The surface considered here asks a binder to solve several chemical problems at once. One helix presents greasy side chains alternating with polar and charged ones; beside it runs a strand rich in serine and threonine, whose backbone can also form hydrogen bonds; and at the far edge lies a small hydrophobic patch next to an acidic residue. The target is a ligand-binding domain of an archaeal transcription regulator of the AsnC/Lrp family, and the binder is a nanobody. Every structure and every verdict below is computed; none has been measured in an experiment.

Target sequence: MRRGLDVFVGVVSDEKAPTAEVAARIMQVKGVERVYELTGNFDIMVQASSDSASALNGVIENIRACEGVVSSTTYLVLEAHENR

Starting nanobody, the first baseline: QVQLQESGGGLVQAGSSLRLACAATGSIGRFAFMGWYRQAPGKQRGMVAIIFILGRTEYADSVKGRFTISRDNAKNTVYLQMNSLKPEDTATYYCHAWPLLQETRPGDELDYWGQGTQVTVSS

This is the structural model for those sequences.
């Protein structure tokens, strides 16, 4: 069996759409765990996961299909280091 | 941007081996993972093997122990060694690559696919 994949997706949202409304739509996508509104080059950062490499595109496709998403940049998590 | 070219397919007898190669050319970037999918007539395209940038591999249950995926980073090439081939392995085999980082817009392709190479295993 394989283990799941974690990603962060940076989203640039449409200026005409309230960012909070875009974030709320993204929150409904299966696999999305957290959504952050940010300062900087991205308007929104999405923390998400998929069950497998073959399911990963579906999660990303569903995020970027949300109304108000202009573009997205995906970062695959290679290793996580956590404090207790 | 990136083109994937498969080679090594063919017609072989059951029990034989084949080695597929997929070379990535064009705007050379690194890939988070690369792999092989296959599609037989009347079936959906399914994952065969994946190799991740740090070396971890995944295999479909039907090929475990018989197929091995590997890569040559210097040539940006991934290989699929297929041993103990069965008629059920007959399919078009597609190379697949998922880029390490690219900005995309809705409707843009997230990944790259080769045109496919035919593997036919006769009994």
């Amino acid at each position: 069996m394989r283990r799941g994949l974690d990603v962060f997706v940076g989203v640039v949202s449409d200026e005409k759409a309230p960012t909070a409304e875009v974030a709320a739509r993204i929150m409904q996508v299966k696999g999305v765990e957290r959504v952050y509104e940010l300062t900087g080059n991205f308007d929104i950062m999405v923390q998400a996961s998929s069950d497998s490499a073959s399911a990963l595109n579906g999660v990303i496709e569903n995020i970027r299909a949300c109304e108000g998403v202009v573009s997205s940049t995906t970062y695959l998590v290679l290793e996580a280091h956590e404090n207790r | 941007q990136v083109q994937l070219q498969e080679s090594g397919g063919g017609l072989v007898q059951a029990g034989s081996s084949l080695r597929l190669a997929c070379a990535a050319t064009g705007s050379i970037g690194r890939f988070a993972f690369m792999g092989w999918y296959r599609q037989a007539p009347g079936k959906q395209r399914g994952m065969v093997a994946i190799i991740f940038i740090l070396g971890r591999t995944e295999y479909a249950d039907s090929v475990k122990g018989r197929f091995t995926i590997s890569r040559d980073n210097a040539k940006n090439t991934v290989y699929l060694q297929m041993n103990s081939l069965k008629p059920e392995d007959t399919a078009t085999y597609y190379c697949h690559a998922w880029p390490l980082l690219q900005e995309t817009r809705p409707g843009d392709e997230l990944d790259y696919w080769g045109q496919g190479t035919q593997v036919t295993v006769s009994s």

Residues are numbered sequentially along each chain, not by an antibody scheme. In the starting model, the binder's CDR3 covers most of the site. W98 lies against the target's L56, I60 and T74 and hydrogen-bonds to N57, while L110 rests on N57, I60, E61 and R64. E103 and T104 reach S71, S72 and R64. From CDR1, F33 touches A53 and L56; from CDR2, F52 meets L5, and I53 and L54 meet L78.

The first variant carries the CDR3 mutations L101A, P106R and L110I, and there is reason to expect that together they make binding to the target stronger. A101 now rests against Y75, where L101 had only a marginal contact with T74. R106 hydrogen-bonds through its side chain to the backbone of R64 and C66, whereas P106 only touched R64. I110 keeps all four of L110's neighbors. W98 loses its hydrogen bond to N57 but still touches that residue. The new polar reach of R106 is a plausible contributor, though the three mutations are not separated. All three enter the baseline.

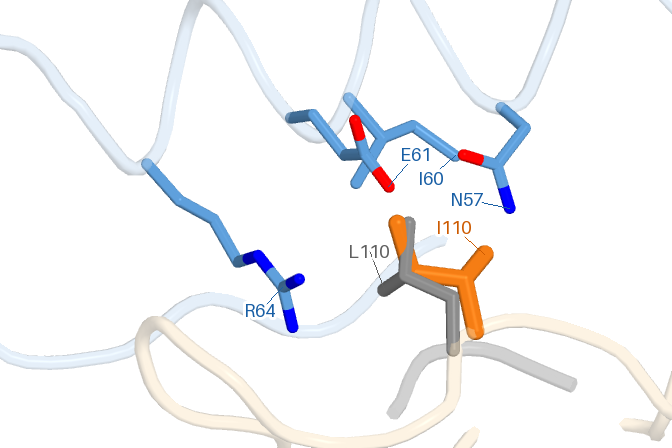
Close-up of L110I, with the old side chain in gray, the new one in orange and the target's N57, I60, E61 and R64 in blue. The close-ups each come from a single predicted structure, whose polar contacts are dashed; the description keeps to bonds found in a majority of the models.

L54N in CDR2 with L100P in CDR3 gives a variant that is likely a better binder than the baseline. L54 sits against the target's L78, and N54 touches that residue only lightly. Position 100 has no lasting contact with the target before or after. The contacts therefore do not explain the gain, and the credit cannot be divided. Both mutations are carried forward.

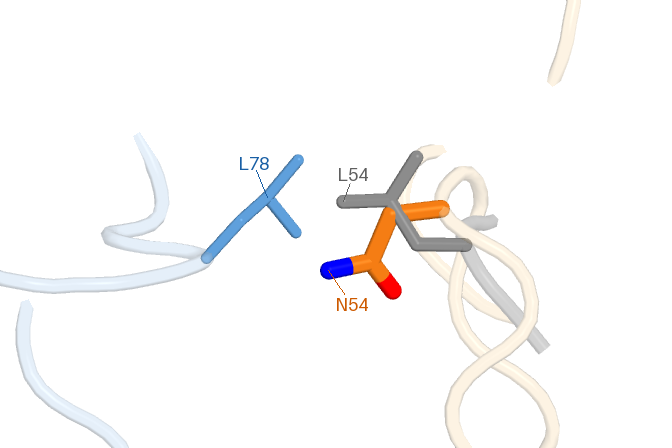
Close-up of L54N beside the target's L78.

The next variant combines E58L in CDR2 with T104S and R105E in CDR3. In silico, its affinity declines sharply relative to the baseline. E58 had only a faint contact with the target's R2, and L58 has none. S104 reproduces both of T104's hydrogen bonds, to R64 and to the backbone of S72. E105 likewise keeps the backbone hydrogen bond to R64 and the contact with S71. With so little visibly lost, the contacts do not account for the drop; the loss of positive charge at 105 is one possible reason. The baseline stands.

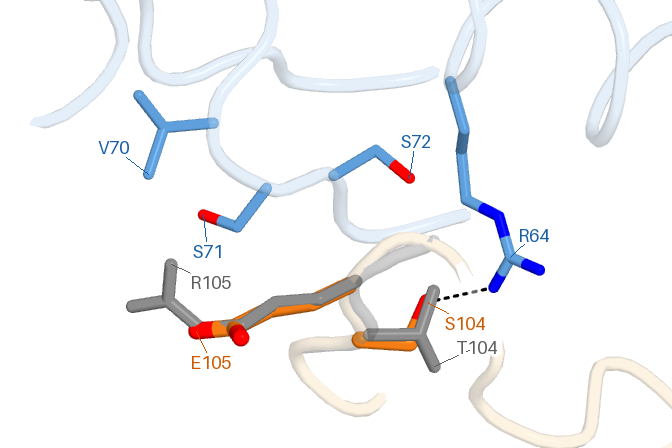
Close-up of T104S and R105E near the target's R64, V70, S71 and S72.

With N54G, G107K and D108K, affinity is predicted to be much diminished versus the baseline. In the baseline, N54 lightly touches L78, G107 lies close to R64, and D108 hydrogen-bonds to R64 through its backbone. The variant's binding pose is not predicted with confidence, so its new contacts cannot be read. D108K replaces a negative charge with a positive one beside the target's own arginine, and repulsion there may contribute. None of the three is kept.

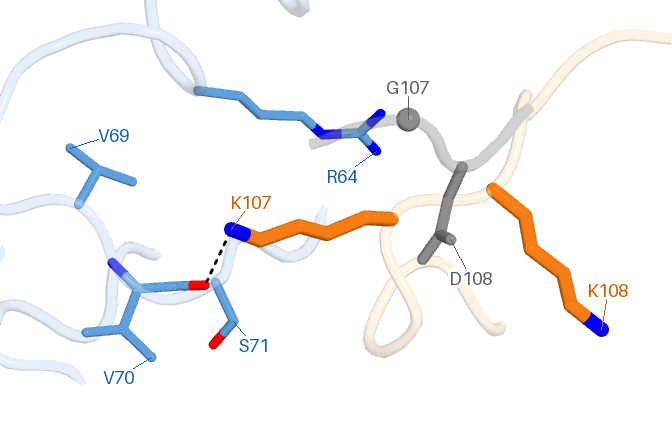
Close-up of D108K and G107K near the target's R64, V69, V70 and S71.

Once F52S, R105F and R106H are made, the interaction with the target is predicted to be severely undermined. F52 covers L5, L76 and L78 in the baseline, and S52 makes no lasting contact with any of them. F105 retains the backbone hydrogen bond to R64 and the contact with S71. H106 gives up R106's hydrogen bonds to the backbone of R64, C66 and V69 and forms one to E61 instead. The likeliest reason is that a small polar serine cannot replace a broad aromatic ring on a greasy patch, although the changes at 105 and 106 may also matter. The baseline is unchanged.

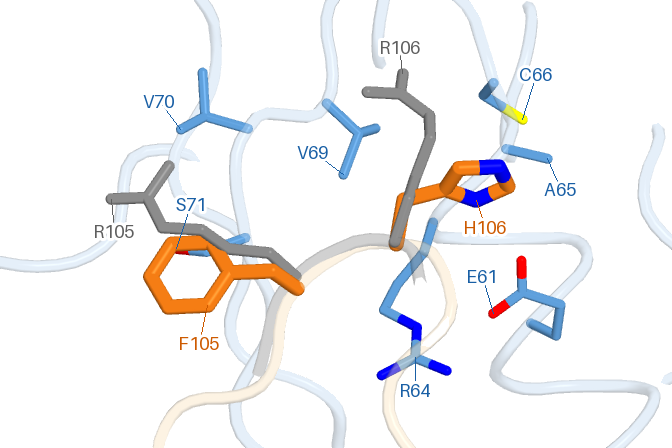
Close-up of R106H and R105F near the target's E61, R64, A65, C66, V69, V70 and S71.

Under A101V, Q102L and R105N, all in CDR3, predicted affinity for the target goes down steeply. The baseline's A101 rests on Y75, Q102 brushes S72, T73 and T74, and R105 combines a backbone hydrogen bond to R64 with a contact to S71. The model does not settle on a reliable placement for the variant, so there are no new contacts to compare, and nothing shows which mutation does the harm. All three are dropped.

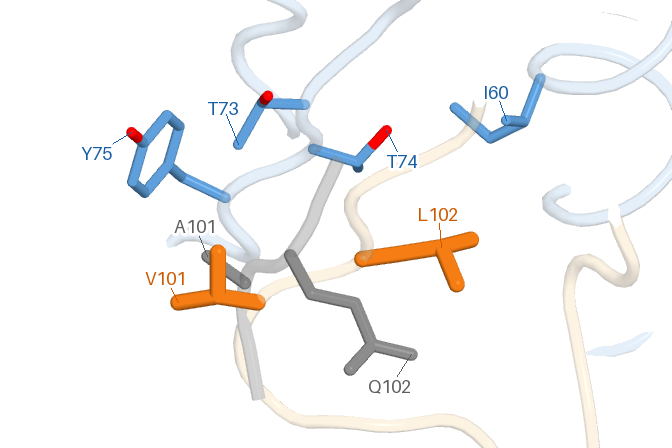
Close-up of A101V and Q102L near the target's I60, T73, T74 and Y75.

F52L, W98E and T104D come next, and there is reason to expect that this combination makes binding to the target far weaker. The baseline's F52 lies on L5, L76 and L78, its W98 on L56, N57 and I60, and its T104 hydrogen-bonds to R64 and to the backbone of S72. Again no trustworthy pose emerges. W98E is the most drastic change, and a charged glutamate is probably a poor replacement for an aromatic ring against L56 and I60. The baseline stays as it was.

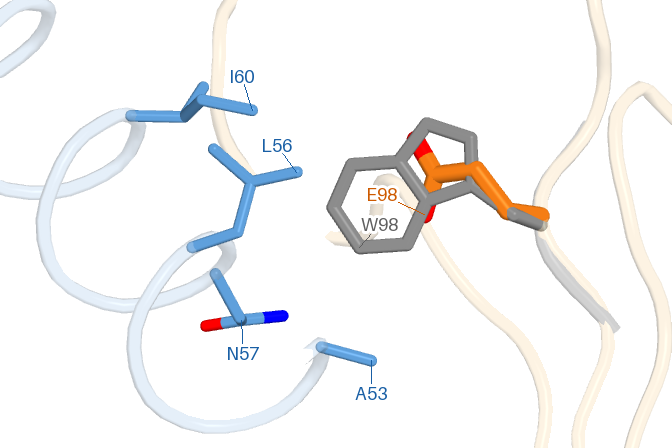
Close-up of W98E, laid onto the earlier design's pose, near the target's A53, L56, N57 and I60.

N54L with R105G is likely a poorer binder than the baseline, by a plain margin. L54 restores the fuller contact with L78 that the starting design had. G105 keeps the backbone hydrogen bond to R64, but without a side chain it no longer touches S71. Nearby, I110 loses its contact with N57 while D111 gains one. The missing arginine side chain may explain the decline, and the added contact at L78 evidently does not compensate. Neither mutation is adopted.

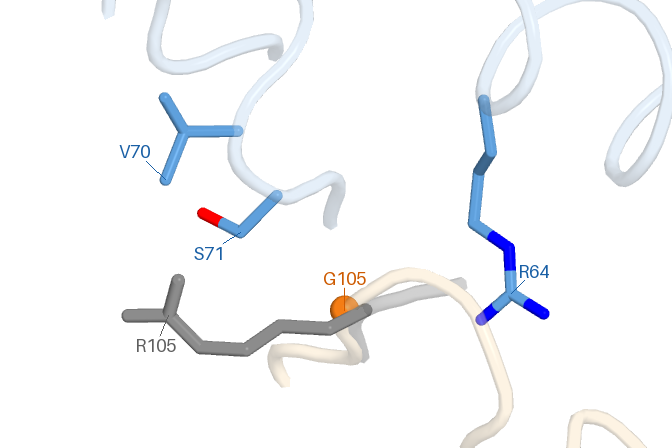
Close-up of R105G near the target's R64, V70 and S71.

In silico, the affinity of the variant with W98G and Q102N declines heavily relative to the baseline. W98's contacts with L56, N57 and I60 vanish, since G98 has no side chain to offer. N102 still brushes S72 and T73, much as Q102 did. The loop gains some contacts, including a hydrogen bond from T104 to the backbone of S72, but F33 loses L5 and L76, and A101 loses Y75. Removing the large aromatic ring is the likely cause. The baseline holds.

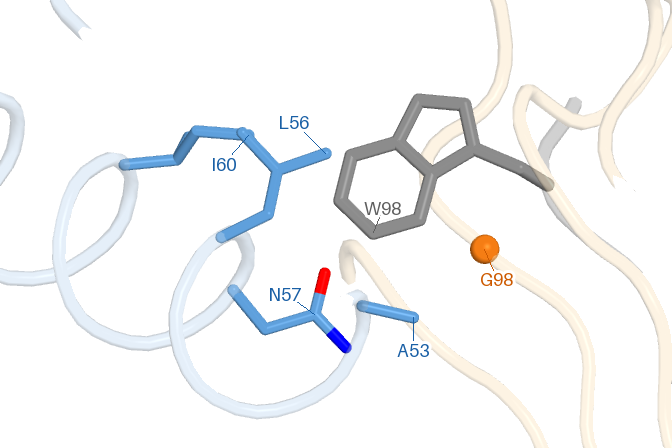
Close-up of W98G near the target's A53, L56, N57 and I60.

For R105I with G107R, affinity is predicted to be greatly diminished versus the baseline. R105 had touched S71 and hydrogen-bonded to R64 through its backbone, and G107 had lain close to R64. The variant's pose is too uncertain to show what replaces these contacts. One possible reason is size, because arginine puts a long side chain where glycine had none. Both mutations are set aside.

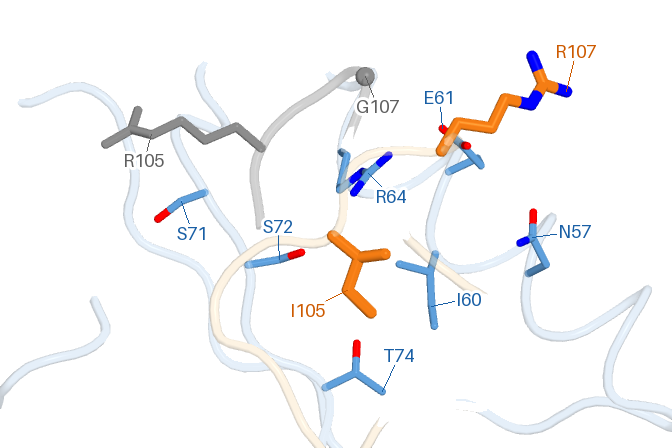
Close-up of R105I and G107R, laid onto the earlier design's pose, near the target's N57, I60, E61, R64, S71, S72 and T74.

Once F33L in CDR1 and T104Q in CDR3 are made, the interaction with the target is predicted to be strengthened. L33 keeps F33's contacts with L5 and L76 but loses A53. Q104 keeps the backbone pairing with S72 but loses the hydrogen bond to R64. Meanwhile the binder's unmutated R56, in CDR2, gains a hydrogen bond to the backbone of L78 and a salt bridge with E79. That pairing of opposite charges may account for the gain, though which mutation brings it about is unresolved. Both join the baseline.

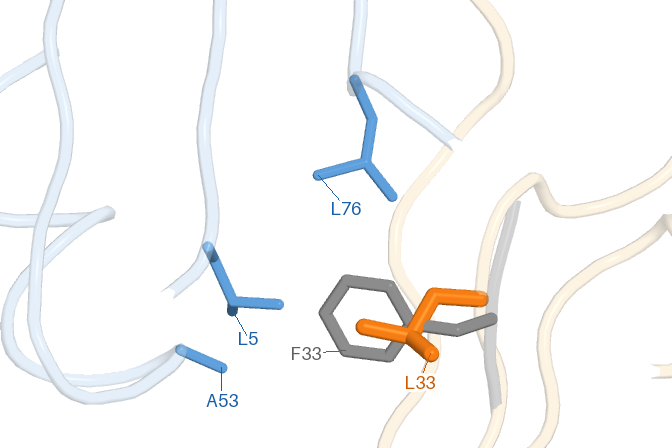
Close-up of F33L near the target's L5, A53 and L76.

Under H96L, W98V and Q102T, predicted affinity for the target goes down by a large margin. L96 trades A53 for A55. V98 still touches L56 but no longer reaches I60, and T102 brushes the same strand residues as Q102. I110 also loses E61 and R64 while gaining a backbone hydrogen bond to N57. Valine is nonpolar but much smaller than tryptophan, which probably leaves the helix poorly covered. The baseline is retained.

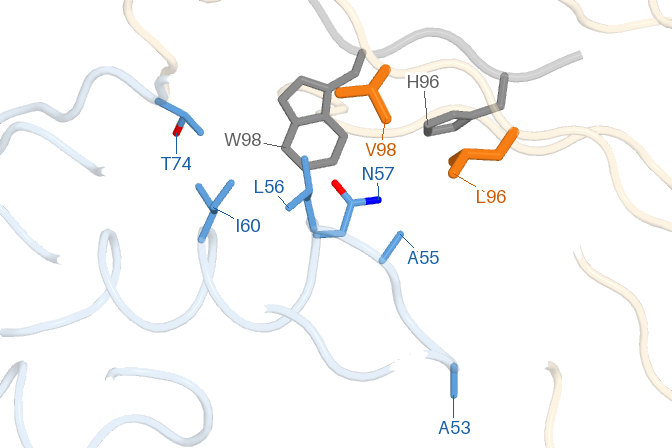
Close-up of W98V and H96L near the target's A53, A55, L56, N57, I60 and T74.

R106K is paired with D111E, and there is reason to expect that the two make binding to the target weaker. In the current baseline R106 rests on A65, whereas K106 makes only a slight contact with R64. E111 keeps D111's hydrogen bond to N57 and adds a packing contact there. Lysine preserves the charge but lacks arginine's broader head group, which may be what is missed. Neither mutation is kept.

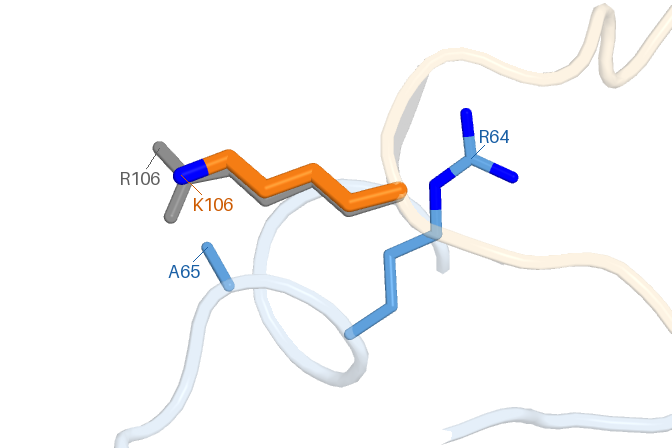
Close-up of R106K near the target's R64 and A65.

A variant with N54L, R56K and R106I is likely a poorer binder than the baseline. L54 still contacts L78, as N54 now does, and I106 still contacts A65. K56 maintains the salt bridge with E79 but loses the hydrogen bond to the backbone of L78. That lost bond is the clearest visible cost, though the other two changes may share in the result. The baseline does not move.

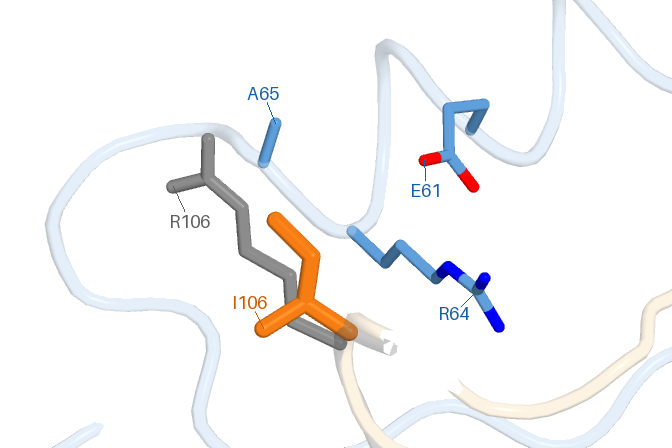
Close-up of R106I near the target's E61, R64 and A65.

In silico, the affinity of the G107D and I110A variant declines markedly relative to the baseline. D107 loses G107's slight contact with R64. A110 still touches N57, I60 and E61 but not R64. Q104 gains a hydrogen bond to R64, which does not rescue the variant. Alanine is probably too small to cover the helix as isoleucine does, although G107D may contribute. Both are rejected.

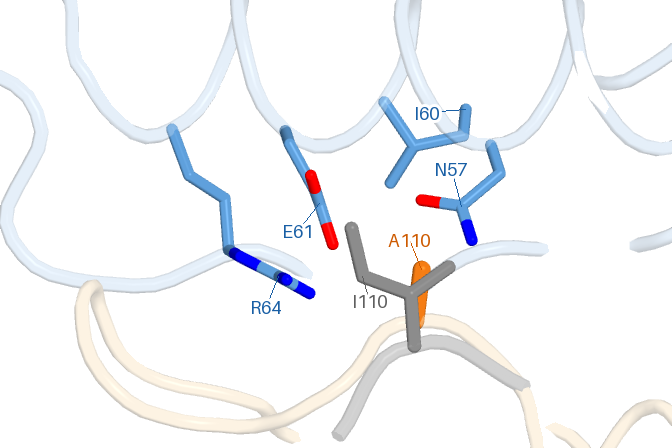
Close-up of I110A near the target's N57, I60, E61 and R64.

With L33F, Q104T and R106P, three earlier changes revert to the starting residues, and affinity is predicted to be diminished versus the baseline. F33 recovers A53 but loses L5. T104 regains its hydrogen bond to R64 and adds one to the backbone of S72. P106 touches R64 rather than A65, and R56 loses its hydrogen bond to the backbone of L78. The loss of arginine's charge at 106 may weigh here, but the three reversions are not separated. The baseline persists.

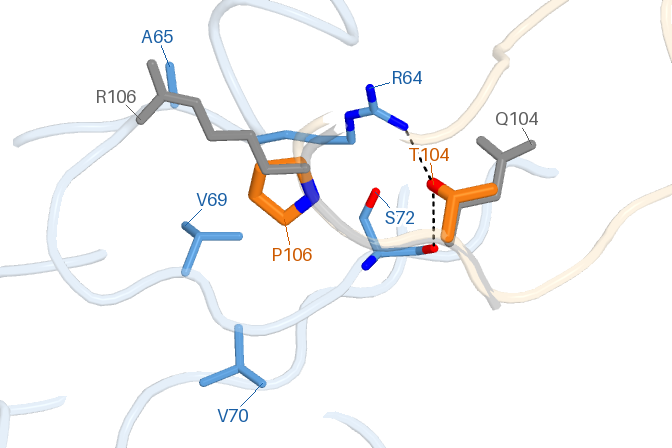
Close-up of R106P and Q104T near the target's R64, A65, V69, V70 and S72.

Once N54L and W98L are made, the interaction with the target is predicted to be badly undermined. L54 contacts L78 just as N54 does. L98, however, abandons L56 and I60 and sits against L76 instead, while the framework residue Y37 picks up A53. Leucine is greasy but lacks tryptophan's large aromatic surface, the probable reason for the loss. The baseline remains the one that contains F33L and T104Q.

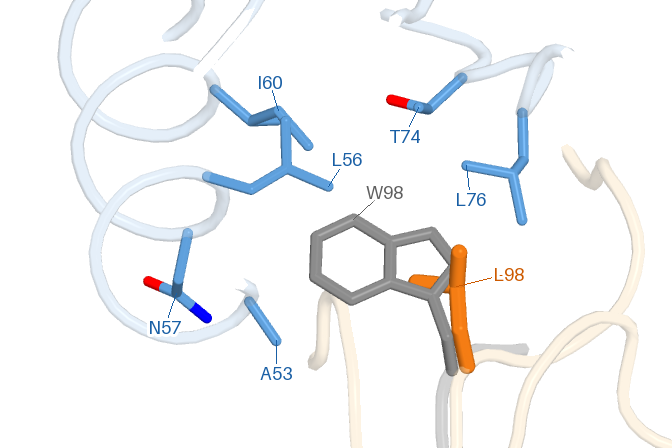
Close-up of W98L near the target's A53, L56, N57, I60, T74 and L76.

That baseline is the best design overall, predicted to bind far better than the starting nanobody and modelled with a confident interface. It differs from the start by F33L, L54N, L100P, L101A, T104Q, P106R and L110I.

Final nanobody: QVQLQESGGGLVQAGSSLRLACAATGSIGRFALMGWYRQAPGKQRGMVAIIFINGRTEYADSVKGRFTISRDNAKNTVYLQMNSLKPEDTATYYCHAWPPAQEQRRGDEIDYWGQGTQVTVSS

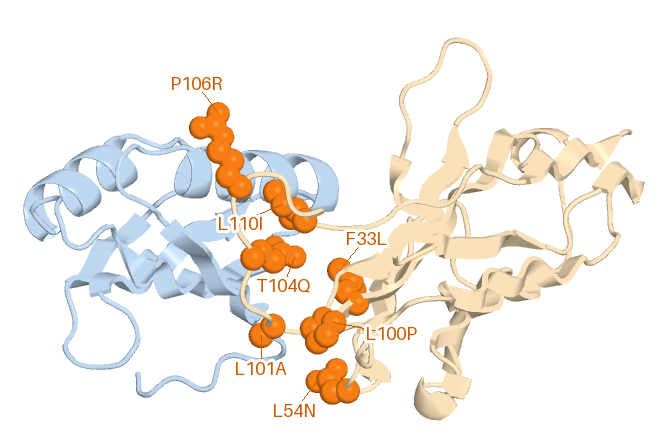
The whole final complex, with the target in pale blue, the binder in pale orange and the side chains that differ from the start as orange spheres.

Taken together, the predictions favor a binder that covers the target's helix with bulk, reaches the strand's backbone, and places positive charge at the edges. Position 98 gives the most consistent signal: glutamate, glycine, valine and leucine all accompany large predicted losses, so a large aromatic side chain against L56 and I60 looks hard to replace. Position 110 favors a branched, greasy residue over N57, I60, E61 and R64, with alanine apparently too small. F52 belongs on the L5, L76 and L78 patch, where both serine and leucine fare badly in combination. At 33, leucine seems at least as suitable as phenylalanine.

Arginine is favored at three positions. At 56 it pairs with E79 and the backbone of L78; at 106 proline, histidine, lysine and isoleucine all appear in poorer variants; and at 105 no substitute succeeds, even when the visible contacts survive. Near the target's R64, the predictions favor keeping D108 and leaving G107 without a side chain, since lysine, arginine and aspartate there all accompany large losses. At 104, glutamine does well while keeping the backbone pairing with S72, and a side-chain hydrogen bond to R64 does not appear decisive. At 54, asparagine is favored over leucine despite similar contacts with L78, for reasons the models do not show.

Because every variant changes at least two residues, these are patterns across combinations rather than isolated effects. What to avoid is clearer: shrinking or charging position 98, stripping the greasy cover from the L5, L76 and L78 patch, and crowding the loop beside R64.